The target is an SMI1/KNR4 family protein from Actinomycetes, and the binder is a nanobody. The site poses a mixed chemical problem. Greasy and aromatic side chains offer a surface that wants to be covered by similar groups, yet arginines, an aspartate and serines sit among them and need partners of matching charge or polarity. A good binder must satisfy both demands at once. Every structure here is modelled, and every verdict on binding is a prediction resting on that computed interface, not a measurement.

Target sequence: MKERLTWPVLLGMAISTKGEMEQQGNYLGGVTLPREKAAELAVVDFERSIGEVLPSSYRSFLLHANGWEEFFYTMDLFGLPELLGRGKWRHASFLLQTYSDEGDLCDSGLEIDGLIPVAANQGRDLVVTVREGWPGAGATVWFDGGVIGRFSDFQEFFEHVVDMERAYLARGSSKP
Starting nanobody sequence: EVQLVESGGGLVQAGGSLRLSCVASGITFGNGLVAWYRQPPGNERDWVATIYGDNTEYADSVKGRFTVSRDNAKNTLYLQMNSLEPEDTATYYCWDFKRNIWGQGTLVTVSS

The two are predicted to dock like this:
Amino acid sequence: MKERLTWPVLLGMAISTKGEMEQQGNYLGGVTLPREKAAELAVVDFERSIGEVLPSSYRSFLLHANGWEEFFYTMDLFGLPELLGRGKWRHASFLLQTYSDEGDLCDSGLEIDGLIPVAANQGRDLVVTVREGWPGAGATVWFDGGVIGRFSDFQEFFEHVVDMERAYLARGSSKP
Amino acid sequence: EVQLVESGGGLVQAGGSLRLSCVASGITFGNGLVAWYRQPPGNERDWVATIYGDNTEYADSVKGRFTVSRDNAKNTLYLQMNSLEPEDTATYYCWDFKRNIWGQGTLVTVSS
Repeated sequence: MKERLTWPVLLGMAISTKGEMEQQGNYLGGVTLPREKAAELAVVDFERSIGEVLPSSYRSFLLHANGWEEFFYTMDLFGLPELLGRGKWRHASFLLQTYSDEGDLCDSGLEIDGLIPVAANQGRDLVVTVREGWPGAGATVWFDGGVIGRFSDFQEFFEHVVDMERAYLARGSSKP
Repeated sequence: EVQLVESGGGLVQAGGSLRLSCVASGITFGNGLVAWYRQPPGNERDWVATIYGDNTEYADSVKGRFTVSRDNAKNTLYLQMNSLEPEDTATYYCWDFKRNIWGQGTLVTVSS
């Protein structure tokens, strides 16, 4: 079994990576911090209201960070406020329906009723996770006009973004 | 087969009150997550209020004036709108999280 990093370690790595980008004068977007963790009772109340538990990887993220605004360029990682209708949820809901109407979900083996948006911007970026009780529960898919990434769960998606940022840092700024 | 039907809209003077209803068929609201949105003329649909379990959340623009509630015996979501302002003029929509479905809307016009 491959050993996974814990959320405190991953969040620390993401924060440190963005700090390094800021020091280099990097232009991958603003440098922001994750929100304070969700209270466990708040997560339980939400799950009761939707009649299911959240996929474990995303649920665990919420217990360490209740979302993260501008996590990657203008993309927000959603916390409970967004799932309740605030912020970029309206646009994410619109994108989900649009991708469904255009056949992108079906082409990807996904059903709209089995998905929860977990990240989005105000453009075409949408990240969804498969709900518990559906085939492939926890699988996470990133859309930008079509599928641009498939992940086993939310944590793998998060790690992918950190890896992209670290690869960018390794190339360095070309400002002589 | 699943349907949300809003009612209770109409013309009201500023300062007045209205109660909107949303009746569900084909699903049961229960303690589930349901919300009100509104679309002002010529504008995009905006979030108004959400009820989930015993909890409620409100957009800042309506907080203190609007109250969301439900009656599970009637499978009905309500929005009590008090101290109405011309800026509250919009088509009001009911939305269900579980099925991601919307009602047809009910028009509220607030005259000055």

Residues are numbered sequentially along each chain, not by an antibody scheme. On the target, the greasy part includes Phe46, Ile50, Leu84, Trp89, Phe94, Leu96 and Ile116; the charged part includes Arg86, Arg90, Arg131 and Asp113; Ser49 and Ser93 add polar groups. In the starting model, the binder's Leu33, Tyr52, Trp95 and Phe97 cover greasy surface, Glu44 and Glu57 form salt bridges with target Arg90 and Arg86, and Thr50 and Asn100 supply side-chain hydrogen bonds. This is the first working design.

Problem: In CDR1 of the working design, the round makes the substitution p.Leu33Tyr. What does a larger aromatic side chain with a hydroxyl do here?

Solution: It is predicted to be severely damaging, so the working design stays as it was. Leu33 lies against target Phe46, Ile50 and Leu84, and shares a backbone hydrogen bond with Ser49. The model finds no dependable placement for Tyr33, so no replacement contacts can be read. A likely reason is that the bulkier side chain fits poorly in a space filled by leucine.

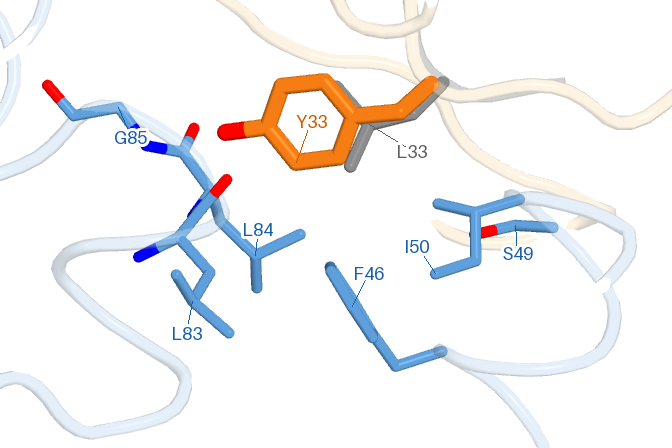
Close-up of p.Leu33Tyr laid onto the earlier design's pose, old side chain gray, new one orange, and target residues including Phe46, Ile50 and Leu84 blue. In every panel, a dashed line is a polar contact in that particular model; the text goes by what most predictions agree on, which may be fewer bonds.

Problem: The same position now receives a long, positively charged side chain, p.Leu33Arg. How does the working design respond?

Solution: This substitution is predicted to weaken binding greatly, and it is not kept. The contacts at stake are again those of Leu33 with target Phe46, Ile50, Leu84 and Ser49, and once more the model cannot settle the new residue. Arginine is both larger than leucine and charged, which probably suits this greasy neighborhood badly.

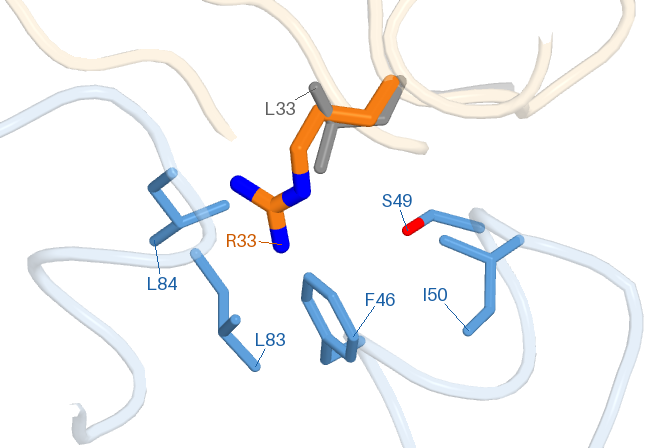
Close-up of p.Leu33Arg laid onto the earlier design's pose, with target Phe46, Ser49, Ile50 and Leu84 among the residues drawn.

Problem: In CDR2, p.Asp54Gly removes a negative charge along with the whole side chain. Does the working design gain or lose?

Solution: It is predicted to bind better, and the substitution is carried forward. Asp54 has no steady contact with the target, and neither does Gly54. The recorded contacts therefore don't explain the gain; they show only that no direct partner is given up when the charge goes.

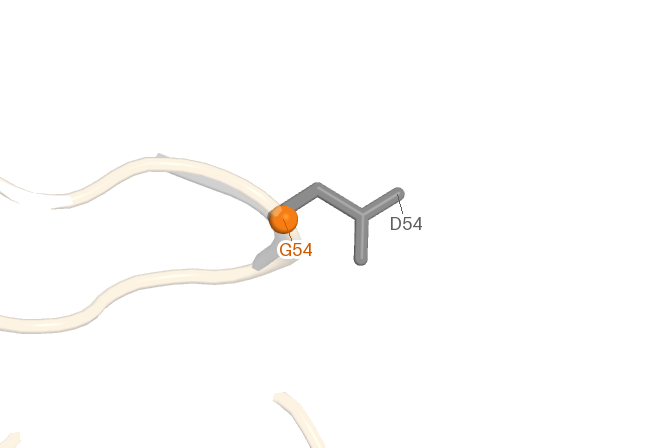
Close-up of p.Asp54Gly, where no target residue is close enough to be drawn.

Problem: With Gly54 in place, the next round turns to CDR1 and p.Phe29Leu, which trades an aromatic ring for a smaller greasy side chain. What follows?

Solution: The substitution is predicted to be tolerated, with binding about the same, and the working design keeps Phe29. Neither Phe29 nor Leu29 holds a steady contact with the target. That fits the neutral result: both side chains are greasy, and neither is part of the modelled interface.

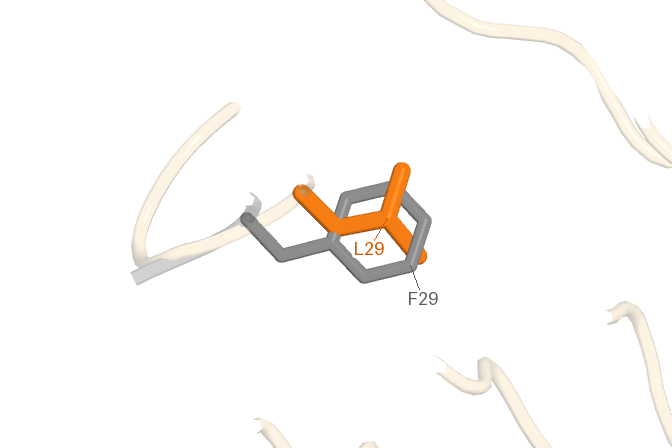
Close-up of p.Phe29Leu, with no target residue near enough to be drawn.

Problem: Also in CDR1, p.Val34Ser replaces a greasy side chain with a small polar one. What is its effect?

Solution: The working design is predicted to bind far better with Ser34, which is now carried forward. Position 34 has no steady target contact before or after. Elsewhere, the binder's Thr50 now rests against target Leu84, while Lys98 loses its backbone hydrogen bond to Arg131. One contact gained and one lost hardly account for so large a change, so its cause stays open.

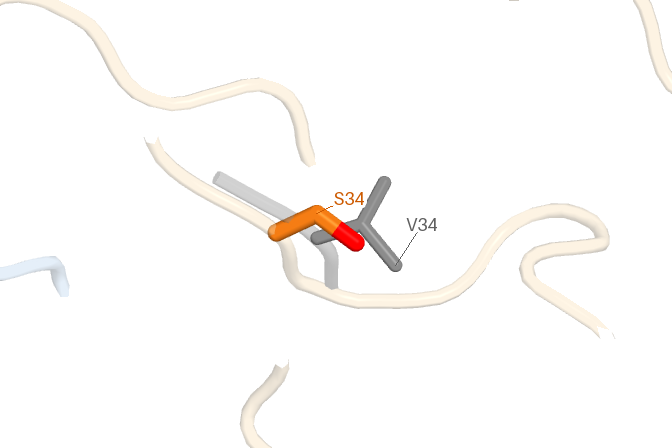
Close-up of p.Val34Ser, a position with no target residue close enough to be drawn.

Problem: The working design now carries Gly54 and Ser34. In CDR1, p.Gly32Leu adds a greasy side chain where there was none. Is it accommodated?

Solution: No; it is predicted to be highly damaging, and Gly32 remains. Both Gly32 and Leu32 come only lightly near target Ser49. Around them, binder Asp46 gains a salt bridge with Arg90 and Lys98 regains its backbone hydrogen bond to Arg131, but Glu44 no longer lies against Arg90 and Trp102 loses its hydrogen bond to Ser93. The added bulk may be what disturbs the fit.

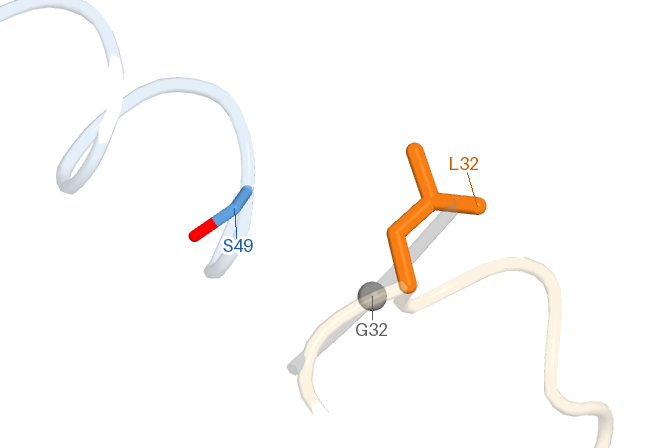
Close-up of p.Gly32Leu beside target Ser49.

Problem: In CDR3, p.Asn100Ser shortens a polar side chain and swaps its amide for a hydroxyl. Is one polar group as good as the other?

Solution: The shorter residue is predicted to weaken binding strongly, so Asn100 stays. Asn100 hydrogen-bonds to both the backbone and the side chain of target Ser93 and rests against it. Ser100 keeps none of this, coming only lightly near Leu96. Binder Tyr37, Arg45 and Trp102 also lose contacts with Gly85, Arg90 and Ser93, and Lys63 comes near the like-charged Arg86. Serine is probably too short to replace asparagine here.

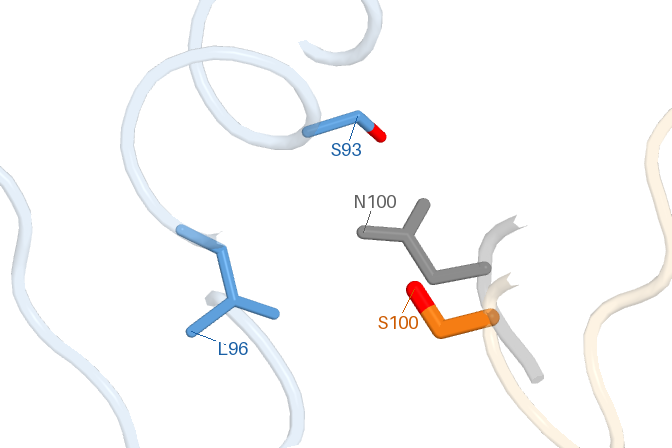
Close-up of p.Asn100Ser with target Ser93 and Leu96.

Problem: The substitution p.Leu33Tyr returns, this time on a working design that carries Gly54 and Ser34. Does the new background change the answer?

Solution: It doesn't: tyrosine is again predicted to bind far worse, and Leu33 is retained. Leu33 still covers target Phe46, Ile50 and Leu84, and the model again offers no reliable placement for Tyr33. The earlier inference holds, that a side chain this large suits the position poorly.

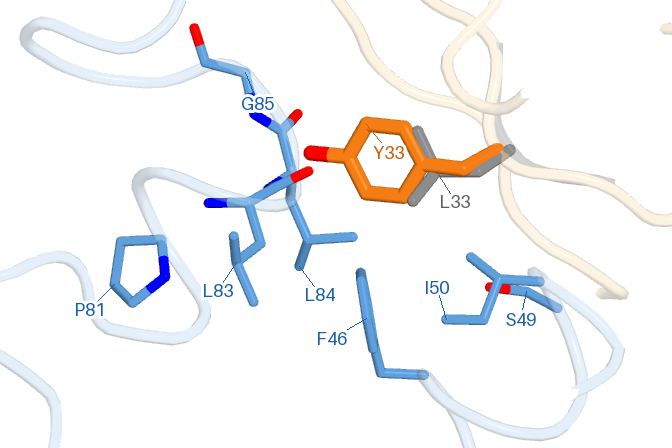
Close-up of p.Leu33Tyr laid onto the earlier design's pose, with target Phe46, Ile50 and Leu84 among the residues drawn.

Problem: In CDR3, p.Arg99Tyr exchanges a positive charge for a neutral aromatic ring. Can the ring stand in for the charge?

Solution: Apparently not, since the substitution is predicted to be very damaging and is dropped. Arg99 forms a salt bridge with target Asp113; Tyr99 only grazes that residue. Trp102 also loses its hydrogen bond to Ser93. The likeliest reason is the lost charge pairing, because tyrosine has no positive charge to offer the aspartate.

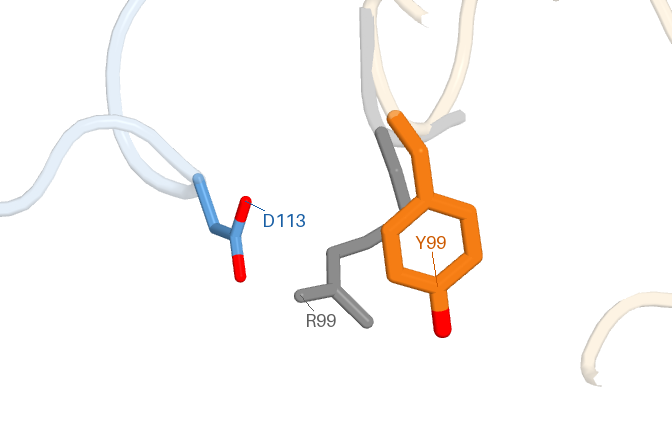
Close-up of p.Arg99Tyr facing target Asp113.

Problem: In CDR2, p.Thr50Pro replaces a hydroxyl-bearing side chain with a rigid ring. What does the working design make of it?

Solution: Proline is predicted to weaken binding by a wide margin, and Thr50 is kept. The threonine side chain hydrogen-bonds to the backbone of target Leu84 and also lies against that residue, whereas Pro50 has only a light touch there. Lys98 regains its bond to Arg131, but Glu44 stops lying against Arg90. Proline's side chain cannot hydrogen-bond, which probably explains much of the loss.

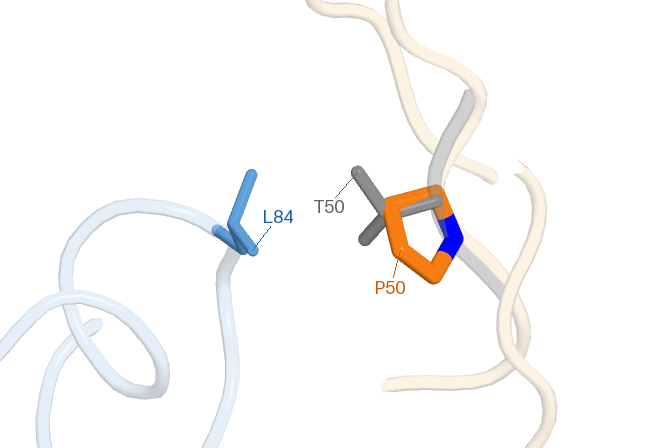
Close-up of p.Thr50Pro next to target Leu84.

Problem: In CDR3, p.Phe97Tyr keeps the aromatic ring and adds one hydroxyl. How much can so small a change matter?

Solution: A great deal, as modelled: the substitution is predicted to bind much worse and is not adopted. Phe97 rests against target Phe46, Ile50, Trp89 and Ile116, while Tyr97 keeps only Ile50. Trp102 also loses its hydrogen bond to Ser93. The polar hydroxyl is probably unwelcome among such greasy neighbors.

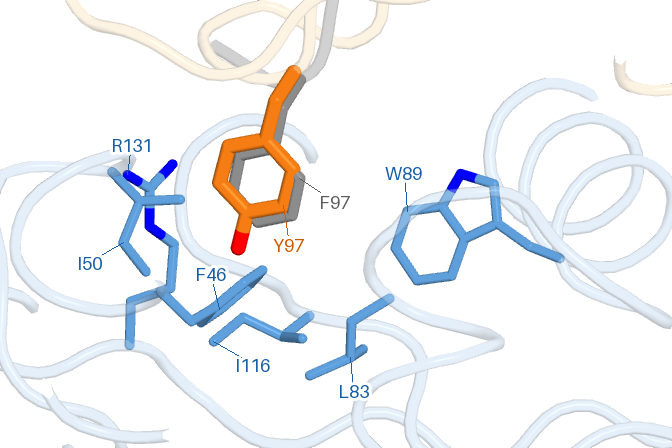
Close-up of p.Phe97Tyr with target Phe46, Ile50, Trp89 and Ile116 among the residues drawn.

Problem: At CDR1 position 32, p.Gly32Arg introduces a long, positively charged side chain. Does it find a place?

Solution: It is predicted to be severely damaging, and glycine stays. Gly32 comes only lightly near target Ser49, and the model gives Arg32 no trustworthy placement, so there is no new contact to interpret. As with leucine at this position, added bulk is a reasonable suspect.

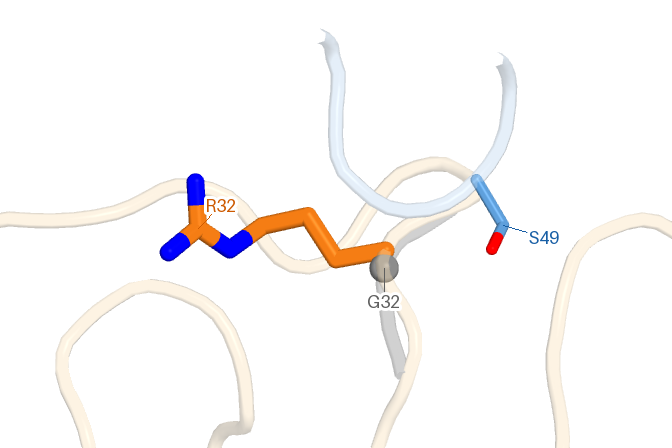
Close-up of p.Gly32Arg near target Ser49.

Problem: In CDR2, p.Tyr52Phe keeps the ring and removes only the hydroxyl. Is that hydroxyl needed?

Solution: The prediction suggests it helps: Phe52 is predicted to bind worse, a plain loss though not a drastic one, and Tyr52 stays. Both side chains lie against target Ser49 and Leu84, so the listed contacts don't explain the difference. The missing hydroxyl is the only chemical change, but no hydrogen bond to the target is recorded for it.

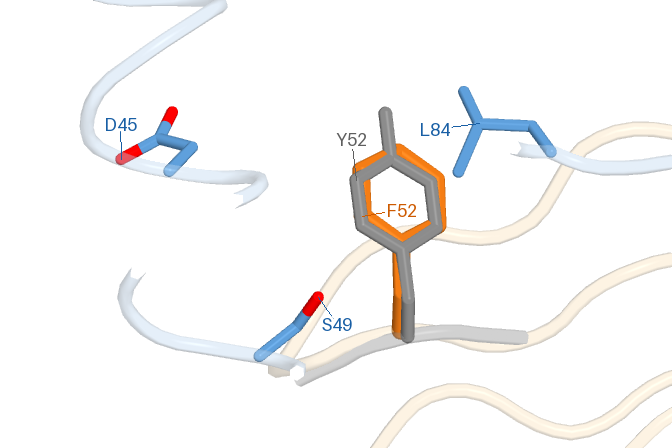
Close-up of p.Tyr52Phe with target Asp45, Ser49 and Leu84.

Problem: p.Gly32Ser adds just a small polar side chain in CDR1. Is it small enough to pass?

Solution: Even this is predicted to weaken binding greatly, so the working design keeps Gly32. Serine, like glycine, makes only slight contact with target Ser49. Lys98 regains its backbone hydrogen bond to Arg131, while Tyr37 and Glu44 no longer rest against Gly85 and Arg90. With leucine, arginine and serine all disfavored, the position seems to want no side chain at all.

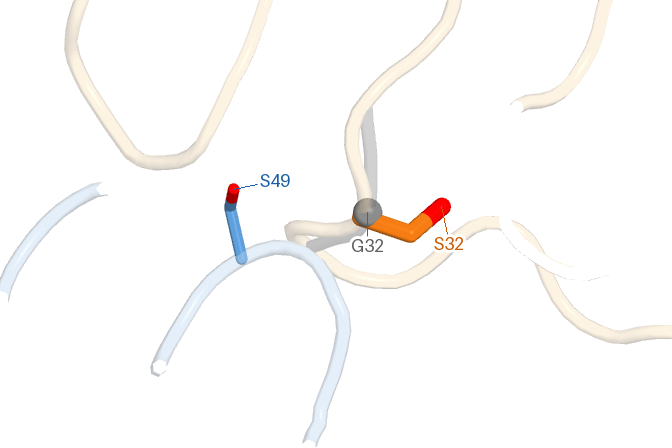
Close-up of p.Gly32Ser beside target Ser49.

Problem: In CDR3, p.Arg99Asp reverses the charge at a position where tyrosine has already been tried. What happens?

Solution: The reversal is predicted to be extremely damaging, and Arg99 remains. Its salt bridge with target Asp113 is replaced by two negative charges close together, and Glu44 also stops lying against Arg90. Repulsion between like charges is the probable reason, in keeping with the poor result for neutral tyrosine.

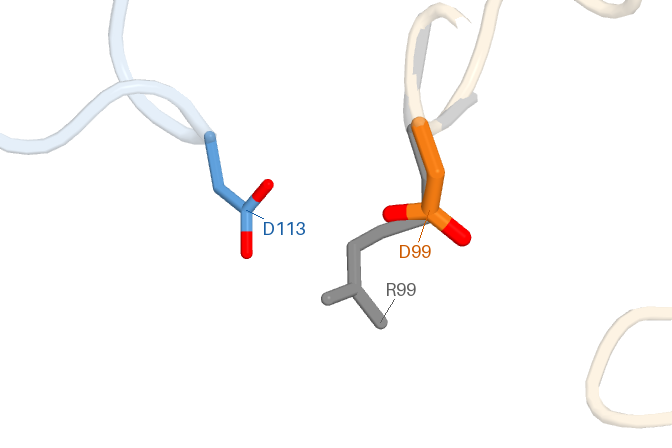
Close-up of p.Arg99Asp facing target Asp113.

Problem: Position 33 comes up once more, now with a smaller greasy side chain, p.Leu33Val. Does trimming suit it?

Solution: Yes; valine is predicted to strengthen binding, and it joins the working design. Val33 still covers target Phe46 and Leu84 but gives up Ile50. Meanwhile Gly53 gains a backbone hydrogen bond to Ser49 and Lys98 one to Arg131, though Glu44 no longer rests against Arg90. Valine is greasy and compact, which probably suits a position where larger side chains fail.

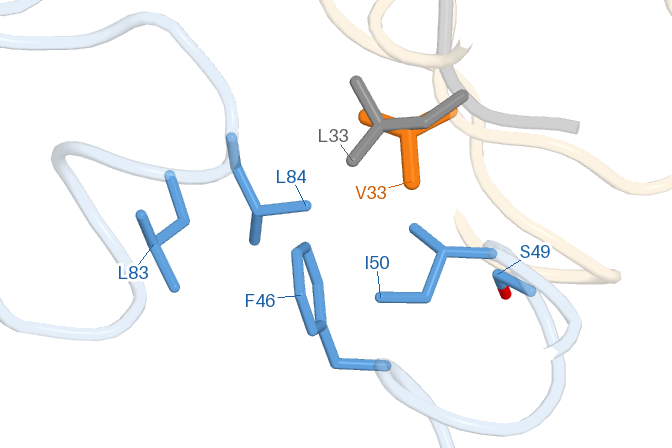
Close-up of p.Leu33Val with target Phe46, Ser49, Ile50 and Leu84 among the residues drawn.

The best design overall carries p.Leu33Val+p.Val34Ser+p.Asp54Gly and is predicted to bind far better than the starting nanobody.

Final nanobody sequence: EVQLVESGGGLVQAGGSLRLSCVASGITFGNGVSAWYRQPPGNERDWVATIYGGNTEYADSVKGRFTVSRDNAKNTLYLQMNSLEPEDTATYYCWDFKRNIWGQGTLVTVSS

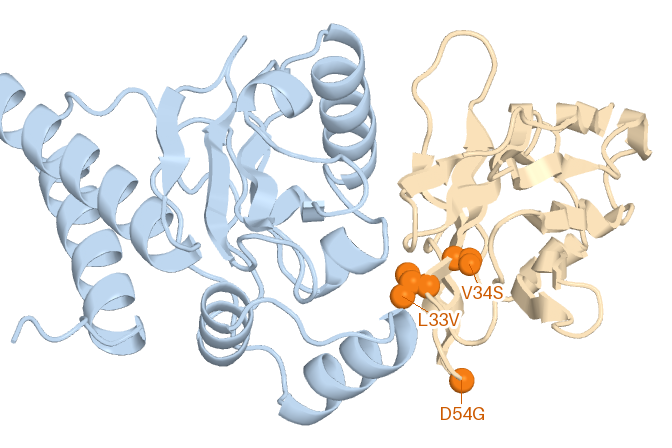
The whole final complex, target pale blue and binder pale orange, with the side chains that differ from the start shown as orange spheres.

What does this target want from a binder? The predictions favor a compact greasy side chain at position 33, against target Phe46 and Leu84: valine over leucine, with tyrosine and arginine both disfavored. They favor a purely greasy aromatic ring at 97, where phenylalanine covers Phe46, Ile50, Trp89 and Ile116 and even one added hydroxyl is costly. At 52, tyrosine is preferred to phenylalanine, for reasons the contacts leave open.

The polar positions are just as demanding. Position 99 calls for a positive charge to pair with Asp113, position 100 for asparagine to reach Ser93, and position 50 for threonine to hydrogen-bond to the backbone of Leu84. Glu44, never varied, holds a salt bridge with Arg90 in the final model, and Trp95, also untested, covers Trp89.

Away from direct contact, glycine at 32 is strongly preferred to every alternative tried, position 29 accepts phenylalanine or leucine about equally, and serine at 34 and glycine at 54 are favored without a clear contact-based reason. What the predictions advise against is bulk at 32 or 33, a hydroxyl at 97, and a neutral or negative side chain opposite Asp113.